# Mutations at the interface of a nanobody and an Alysiella DUF6314 protein

The target is a DUF6314 domain-containing protein from Alysiella, possibly a single domain of it.

Target sequence: MLLGIQNRFRQITSLTFTSRSQAGSQMNWHMNGTGTVAVRETPQSLDFDETITLSNGRIAHDKKRWRFSGSQLYFDRFRNGDYEQIFEFAYQNGEWVLQKHYWCDPDDYHASLQIEPQLIVFTIYVHSSRKNECLRYEYVAK

Starting nanobody (VHH) sequence: QVQLQESGGGLVQAGGSLRLSCAASGSILSGSNAGWYRQAPGKQREFVAISIILLTIYAGSVKGRFTISRDNAKNTVYLQMNSLEPEDTAVYYCNVHSKRKNYWGQGTQVTVSA

Co-folded model of the target and the binder:
């Protein structure tokens, strides 16, 4: 089962991205896009190099790292020249459950990870006095 | 008050590289949008790159050549510019959008010779 999930991530090639500022937000971050995922495998990780074409013609990038260890799944993000661990998920009762919020003053980050038969949904939420943001990544193998 | 100081501009040959820096006074970068715009002589100011919470976003014209990054601990935003072309010649402005206010630097000149 856990090897099955890594194979699901390995086969990802594309994504749909949305970002929405929700009630109370001062950010006005409303974005839609589609893009590609270049997946590079190391012995301990799958590295996603994401390129998203936004509906306004601009190009968004992100570098994500997924590390698989037993019933644990770690999400790292490339920041400031290196990968930093952001989230840890543990497999509990058939679901991948976030273990701890990530704090980056003044922002609180949390996330959900949903593994569906033909879709992996990764949603990141950001909260502060100024932010109420939802970033949704829908990953597809093709 | 927030002040932005750009540096790193100059004259460079086509194909060369430059790194621009924007040092912000005060601790405003954490949680803010920070980016770069440019204005060539006789043209309107145009978007180059922006770093927002979980993404970096670029104008299509600089895709693959420019990289924005930031160091919140140093309160600094960077623009690494590679494979420079004469069409990149412009004054480059740092912009920080924080608390519904936009802050701008005074700009730094980048000149790319053929």
């Amino acid at each position: 089962m856990l090897l099955g999930i890594q194979n699901r991530f390995r086969q990802i090639t594309s994504l749909t991205f949305t970002s929405r500022s929700q009630a109370g937000s001062q950010m006005n971050w409303h974005m839609n896009g589609t893009g590609t995922v270049a997946v590079r495998e190391t012995p301990q990780s799958l590295d996603f190099d994401e390129t998203i074409t936004l509906s306004n013609g601009r190009i968004a990038h992100d570098k994500k790292r997924w590390r698989f260890s037993g019933s644990q799944l770690y999400f790292d993000r490339f920041r400031n020249g290196d990968y930093e661990q952001i989230f840890e998920f543990a497999y509990q009762n058939g679901e991948w459950v976030l273990q701890k919020h990530y704090w980056c003053d003044p922002d609180d980050y949390h996330a959900s990870l949903q593994i569906e038969p033909q879709l992996i949904v990764f949603t990141i939420y950001v909260h502060s006095s100024r932010k109420n943001e939802c970033l949704r990544y829908e990953y597809v193998a093709k | 008050q927030v002040q932005l100081q750009e540096s790193g501009g100059g004259l460079v040959q086509a194909g060369g590289s430059l790194r621009l820096s924007c040092a912000a006074s005060g601790s405003i970068l954490s949680g803010s949008n920070a980016g770069w715009y440019r204005q060539a002589p006789g043209k309107q100011r145009e978007f180059v790159a922006i770093s927002i919470i979980l993404l970096t976003i670029y104008a299509g014209s600089v895709k693959g050549r420019f990289t924005i990054s930031r160091d919140n601990a140093k309160n600094t935003v960077y623009l690494q510019m590679n494979s420079l072309e004469p069409e990149d010649t412009a004054v480059y402005y740092c912009n920080v959008h924080s608390k519904r206010k936009n802050y701008w630097g005074q700009g730094t000149q980048v000149t790319v010779s053929a």

The site consists mostly of strands and their adjoining loops. At the start, the binder's CDR2 pairs with the target backbone at I59 and H61 and rests against target W29, Y109 and nearby side chains. CDR1 and CDR3 meet the region around target Q26, W29, R130 and K131.

All complexes are modelled, and all outcomes are predicted from them rather than measured. Each design is compared with the parent sequence, the best up to that point. Numbering is sequential along each chain and follows no antibody scheme.

## 1. S98F, K99R and R100K

In the binder's CDR3, S98 grazes target R130, K99 lies against it, and R100 rests on target Q26. The prediction marks this variant as probably a worse binder, so the parent sequence stays.

F98 contacts target R130 and K100 keeps target Q26, but R99 places its positive charge close to target R130. Repulsion may contribute, as may the loss of a backbone hydrogen bond from binder G31 to target K131.

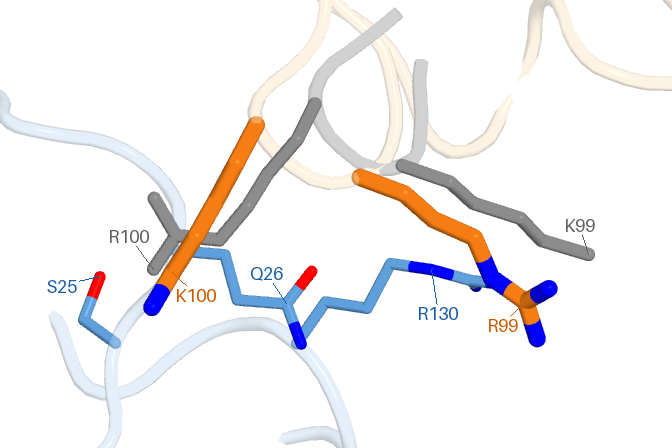
K99R and R100K near target S25, Q26 and R130, with old side chains in gray, new ones in orange and target residues in blue. These views use one predicted model apiece and draw its polar contacts as dashes; some don't hold up in repeat predictions, and the text doesn't count them.

## 2. N33Y and K99G

Binder N33, in CDR1, touches target W29, while K99 lies against target R130. These mutations leave the predicted hold on the target tighter, and both enter the parent sequence.

Y33 spreads across target M27, W29 and K131, and G99 only brushes its neighbours. Binder I50 gains contact with target W29 as I53 loses it. The broad aromatic ring and the removal of a positive charge beside target R130 could each help.

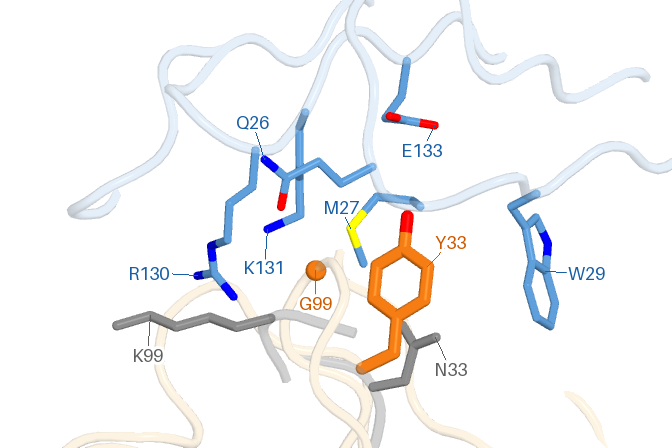
N33Y and K99G with target Q26, M27, W29, R130, K131 and E133.

## 3. I53L, L55A and R100N

In CDR2, binder I53 contacts target Y109, V126 and K131, and L55 contacts target F17 and D62. CDR3's R100 rests on target Q26. Predicted binding after these mutations is much weaker, and none is kept.

The variant has no reliable placement, so its contacts are unknown. Alanine at 55 removes most of a hydrophobic side chain, which is a possible cause.

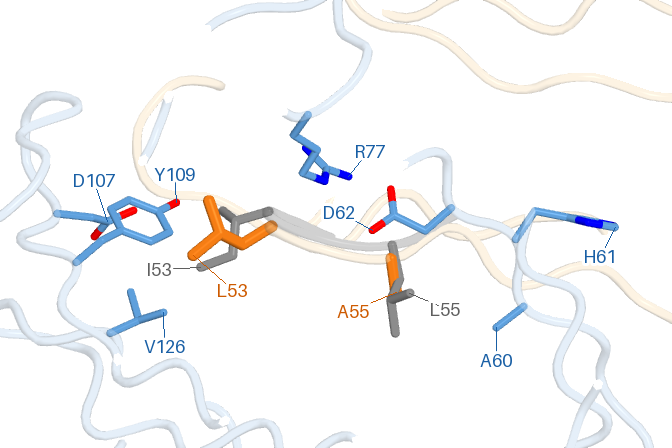
I53L and L55A, overlaid on the parent's pose, near target H61, D62, Y109 and V126.

## 4. I53P, I57L and Y58F

Binder I53 touches target Y109, V126 and K131, and I57 sits among target W29, M31, L54, R58 and A60. Binder Y58 pairs with the backbone of target I59 and leans on target H61. Against the parent sequence, the predicted outcome is a large loss, and the mutations are dropped.

No pose is trustworthy. Proline restricts the backbone and leucine moves a side-chain branch, so either might disturb the fit of CDR2. The missing hydroxyl at 58 cannot be judged separately.

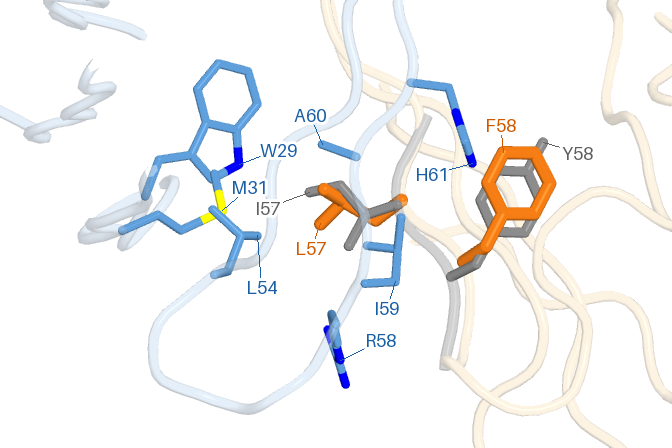
I57L and Y58F with target W29, M31, L54, R58, I59, A60 and H61.

## 5. G31I, G99A and R100L

The backbone of binder G31, in CDR1, hydrogen-bonds to target R130 and K131. In CDR3, G99 skims target Q26, M27 and R130, and R100 touches target Q26. The variant's modelled interaction loses a great deal of strength, leaving the parent unchanged.

Its position on the target is uncertain. Glycine permits close approach and unusual backbone angles, and a bulky isoleucine at 31 may prevent both.

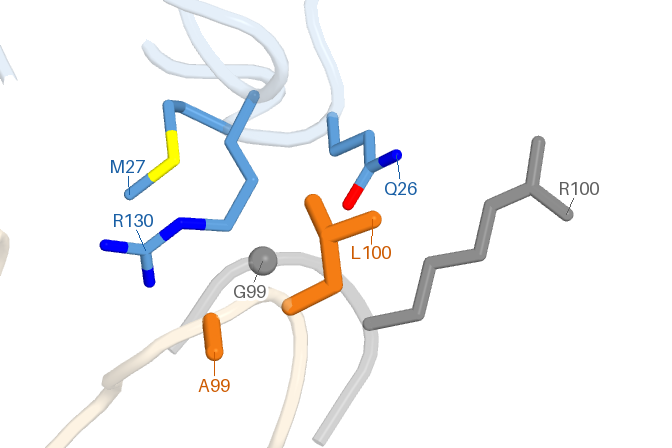
R100L and G99A, overlaid on the parent's pose, beside target Q26, M27 and R130.

## 6. S32A and S98R

Binder S32, in CDR1, lightly touches target R130 and K131, and in this parent S98 hydrogen-bonds to target R130. The variant is predicted to be a far worse binder and is set aside.

Neither new residue holds a steady contact, and binder I50 leaves target W29. An arginine at 98 plausibly fares badly because it replaces a hydrogen-bond partner of target R130 with a like charge.

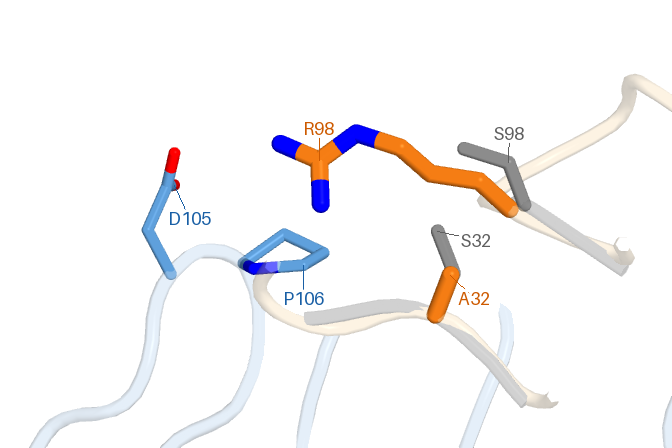
S98R and S32A near target D105 and P106, with the parent overlaid on the new pose.

## 7. T56S, H97Y and S98K

Binder T56, in CDR2, pairs with the backbone of target H61 and adds a side-chain hydrogen bond to it. In CDR3, H97 grazes target M27 and S98 bonds to target R130. The mutations leave the computed hold much looser and are not retained.

S56 keeps only the backbone pairing, and neither Y97 nor K98 settles on the target. Binder G31, Y33 and I50 lose their contacts with target K131, M27 and W29, respectively. A positive charge at 98 is again a suspect.

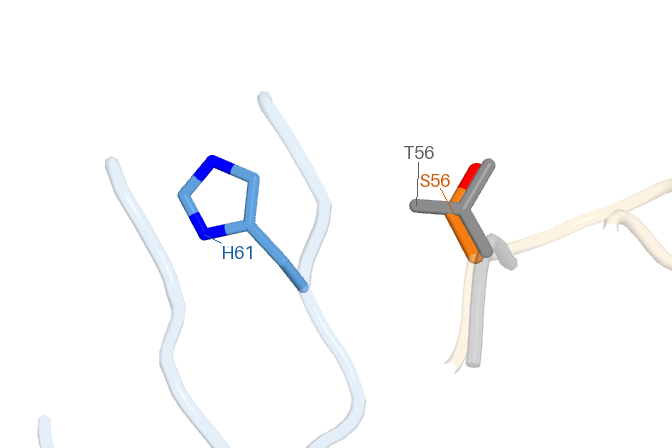
T56S beside target H61.

## 8. S32A and L54F

Binder S32 brushes target R130 and K131. In CDR2, binder L54 lies against target R77, Y109 and I124, and its backbone hydrogen-bonds to target R77. Binding after these mutations is predicted to be far weaker, so the parent stands.

F54 additionally reaches target I86 but lacks the backbone bond. A32 makes no lasting contact, and binder I50 again leaves target W29. These losses may outweigh the added surface.

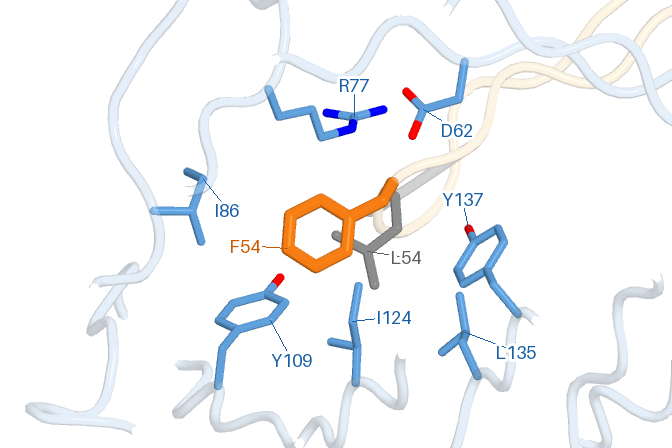
L54F with target D62, R77, I86, Y109, I124, L135 and Y137.

## 9. I53L, L54F and S98N

Binder I53 contacts target Y109, V126 and K131, binder L54 contacts target R77, Y109 and I124, and S98 bonds to target R130. Relative to the parent sequence, the predicted outcome is a gain, and all three mutations are carried forward.

L53 lies on target V126, K131 and E133. F54 extends its contacts to target F75 and I86, while N98 only skims target M27 and R130. Fuller hydrophobic packing may explain the gain. Since L54F and I53L each appeared in a losing design, their value seems to depend on the accompanying mutations.

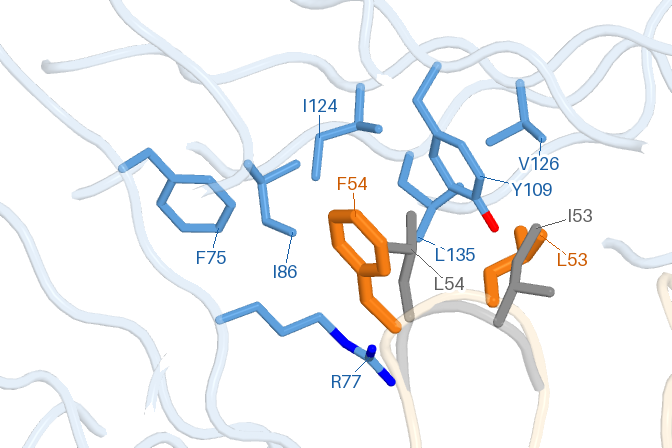
L54F and I53L with target F75, R77, I86, Y109, I124, V126 and L135.

## 10. S32A, T56S and H97Y

Binder S32 now has no stable target contact, T56 pairs with the backbone of target H61, and H97 grazes target M27. The variant's predicted interaction keeps about the strength of the parent sequence, which remains in place.

A32 stays out of contact and S56 preserves the pairing. Y97 rests on target M27 and hydrogen-bonds to the backbone of target Q26. Those additions may be offset as binder S30 loses its bond to target D105 and F54 leaves target F75.

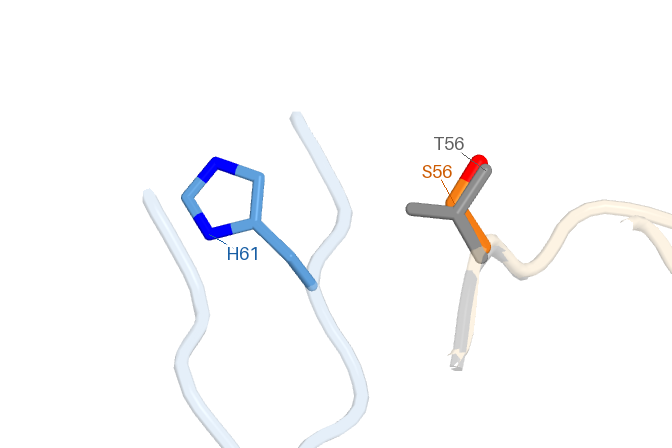
T56S next to target H61.

## 11. L53G, T56S and I57V

Within CDR2, binder L53 covers target V126, K131 and E133, T56 pairs with target H61, and I57 contacts target M31, L54, R58 and A60. The model rates this variant as probably a worse binder, and it is discarded.

G53 merely brushes target R77 and Y109, and V57 no longer reaches target M31. With the pairing at 56 intact, reduced hydrophobic contact is the likely cost.

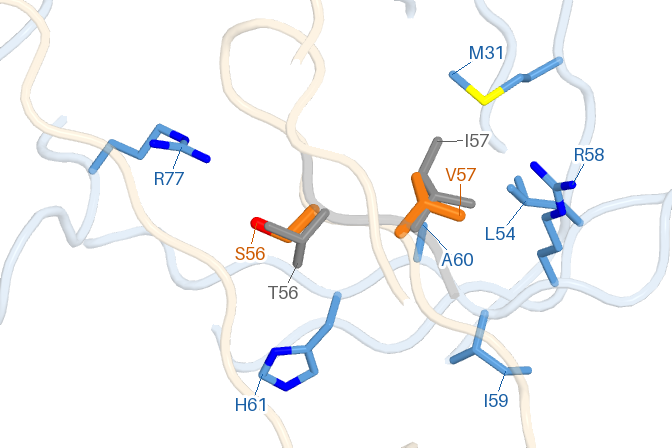
I57V and T56S with target M31, L54, R58, I59, A60, H61 and R77.

## 12. L55N, Y58F and N98D

Binder L55 rests on target F17, Y58 pairs with target I59 and touches target H61, and N98 skims target M27 and R130. These mutations leave the predicted hold far looser, and the parent is kept.

The model cannot place the variant with confidence. A polar asparagine may suit target F17 poorly, and any attraction between binder D98 and target R130 does not rescue the combination.

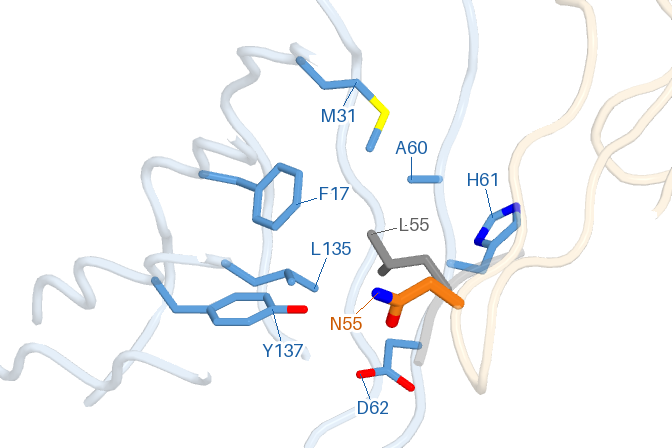
L55N, overlaid on the parent's pose, near target F17, M31, A60 and D62.

## 13. F54W, H97F and G99D

Binder F54 contacts target F75, R77, I86, Y109 and I124. Binder H97 and G99 graze target M27, and G99 also brushes target Q26. Computed binding after these mutations is much weaker, and none is adopted.

W54 adds target F87 and a backbone bond to target R77, F97 rests on target M27, and D99 forms a salt bridge with target R130. Binder L53 trades target K131 for W29. These largely favorable-looking contacts do not explain the loss.

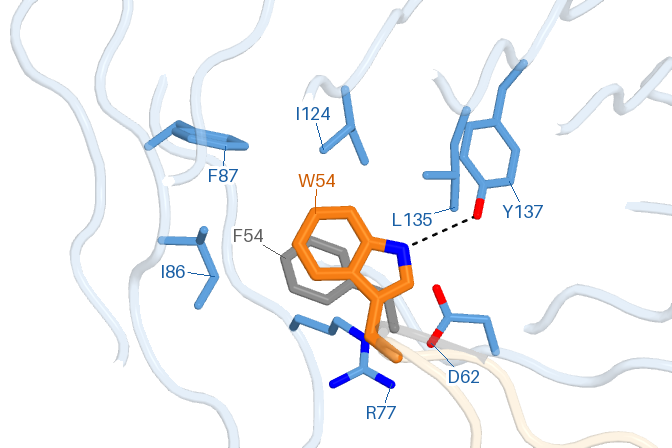
F54W with target D62, R77, I86, F87, I124, L135 and Y137.

## 14. F54L, L55W and I57T

Binder F54 occupies the patch around target R77 and Y109, L55 touches target F17, and I57 sits among target M31, L54, R58 and A60. The predicted outcome against the parent sequence is a large loss, so the parent persists.

No dependable pose emerges. Leucine at 54 was accommodated earlier, which points tentatively to crowding by binder W55 or to the smaller, more polar T57.

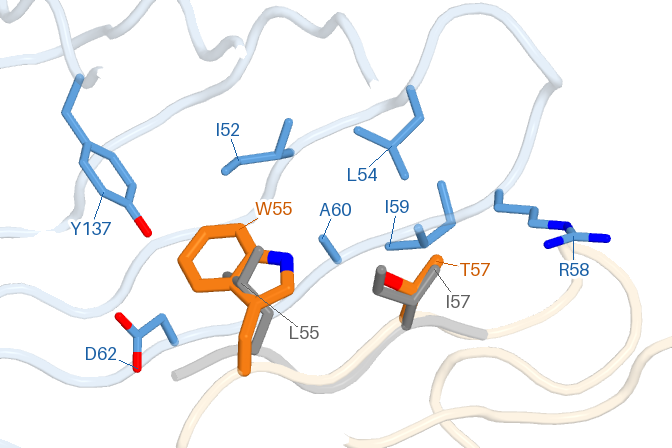
I57T and L55W, overlaid on the parent's pose, near target L54, R58, A60, D62 and Y137.

## 15. I52P, T56S and H97Y

Binder I52, in CDR2, lies on target W29, T56 pairs with target H61, and H97 lightly touches target M27. The variant's modelled interaction gains strength, and it becomes the parent sequence.

P52 and S56 keep those contacts. Y97 lies across target M27 and W29 and hydrogen-bonds to the M27 backbone. Binder F54 shifts from target F75 and I124 toward R79, and S30 loses its bond to target D105. Design 10 shared T56S and H97Y without a gain, suggesting that proline helps shape CDR2, although that design also carried S32A.

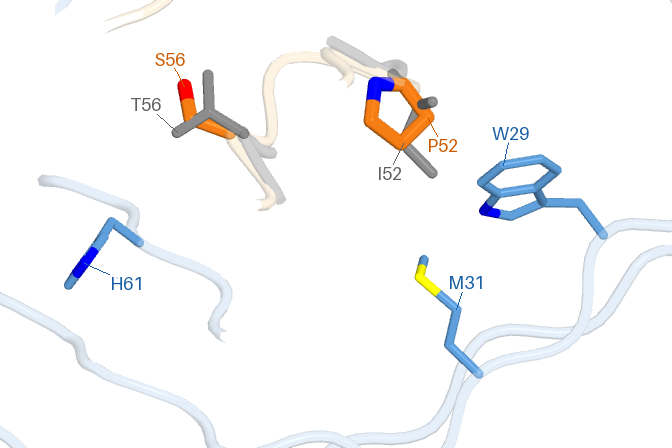
T56S and I52P with target W29, M31 and H61.

## 16. S30A, F54I and R100Y

The backbone of binder S30, in CDR1, bonds to target R130. Binder F54 contacts target R77, R79, Y102, C104 and Y109, and R100 grazes target Q26. The prediction is for a far worse binder, and the mutations are rejected.

The pose is unresolved. Isoleucine, branched close to the backbone, may fit poorly where the flat ring of F54 lay, though the other mutations could contribute.

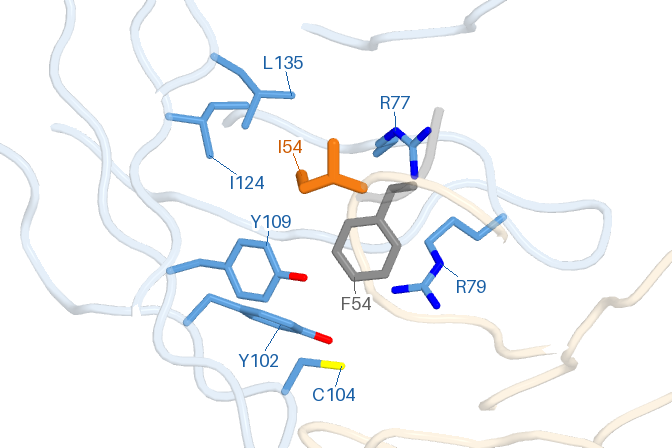
F54I with target R77, R79, Y102, C104, Y109, I124 and L135.

## 17. A34V, L53I and Y97K

Binder A34, in CDR1, has no steady target contact. Binder L53 touches target V126, K131, E133 and L135, and Y97 engages target M27 and W29. The mutations leave the expected hold much looser, and the parent is retained.

V34 remains out of contact, I53 exchanges target K131 for Y109, and K97 disengages. Binder F54 leaves target R79, although it bonds to target R77 and S30 regains target D105. Losing the tyrosine's contacts may matter, but so may extra bulk at 34.

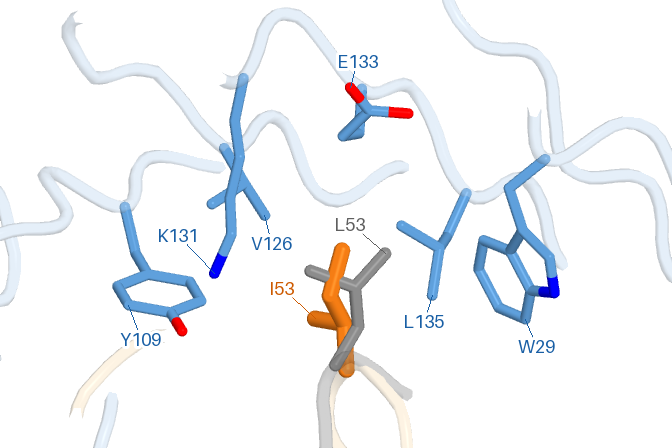
L53I with target W29, Y109, V126, K131, E133 and L135.

## Best sequence and preferences of the site

Design 15 is the best overall, with a confidently modelled interface and far stronger predicted binding than the start. It carries N33Y, I52P, I53L, L54F, T56S, H97Y, S98N and K99G.

Final sequence: QVQLQESGGGLVQAGGSLRLSCAASGSILSGSYAGWYRQAPGKQREFVAISPLFLSIYAGSVKGRFTISRDNAKNTVYLQMNSLEPEDTAVYYCNVYNGRKNYWGQGTQVTVSA

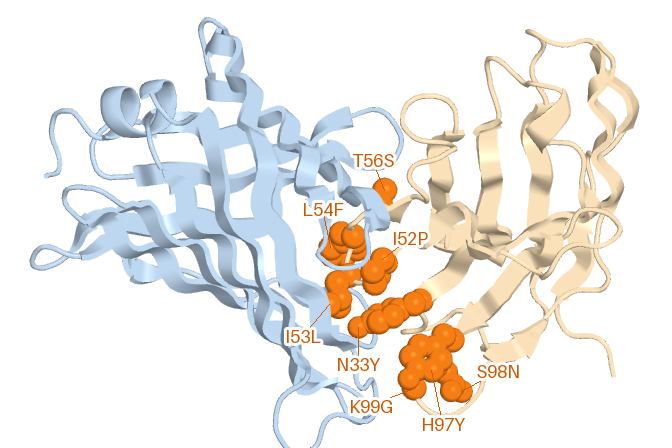
The final complex, with the target in pale blue, the binder in pale orange and side chains that differ from the start as orange spheres.

Because the mutations came in groups, preferences at single positions are inferences. The predictions favor a CDR2 that pairs with target H61 and I59 through the backbone of binder positions 56 (serine or threonine) and 58 (tyrosine). Hydrophobic side chains carry the neighbouring surface: binder L53 on target V126 and K131, F54 between target R77 and Y109, L55 on target F17, and I57 against target M31 and A60.

Around target M27 and W29, the predictions favor tyrosines at binder 33 and 97, supported by I50 and P52. Near target R130 and K131, they favor small, uncharged residues: S30 and G31 with their backbone hydrogen bonds, N98 and G99.

They disfavor combinations that put a charge at binder 98 or 99, add bulk at 31, remove the side chain at 53, or replace L55 or I57. Extra contacts, even a salt bridge, do not by themselves ensure stronger predicted binding.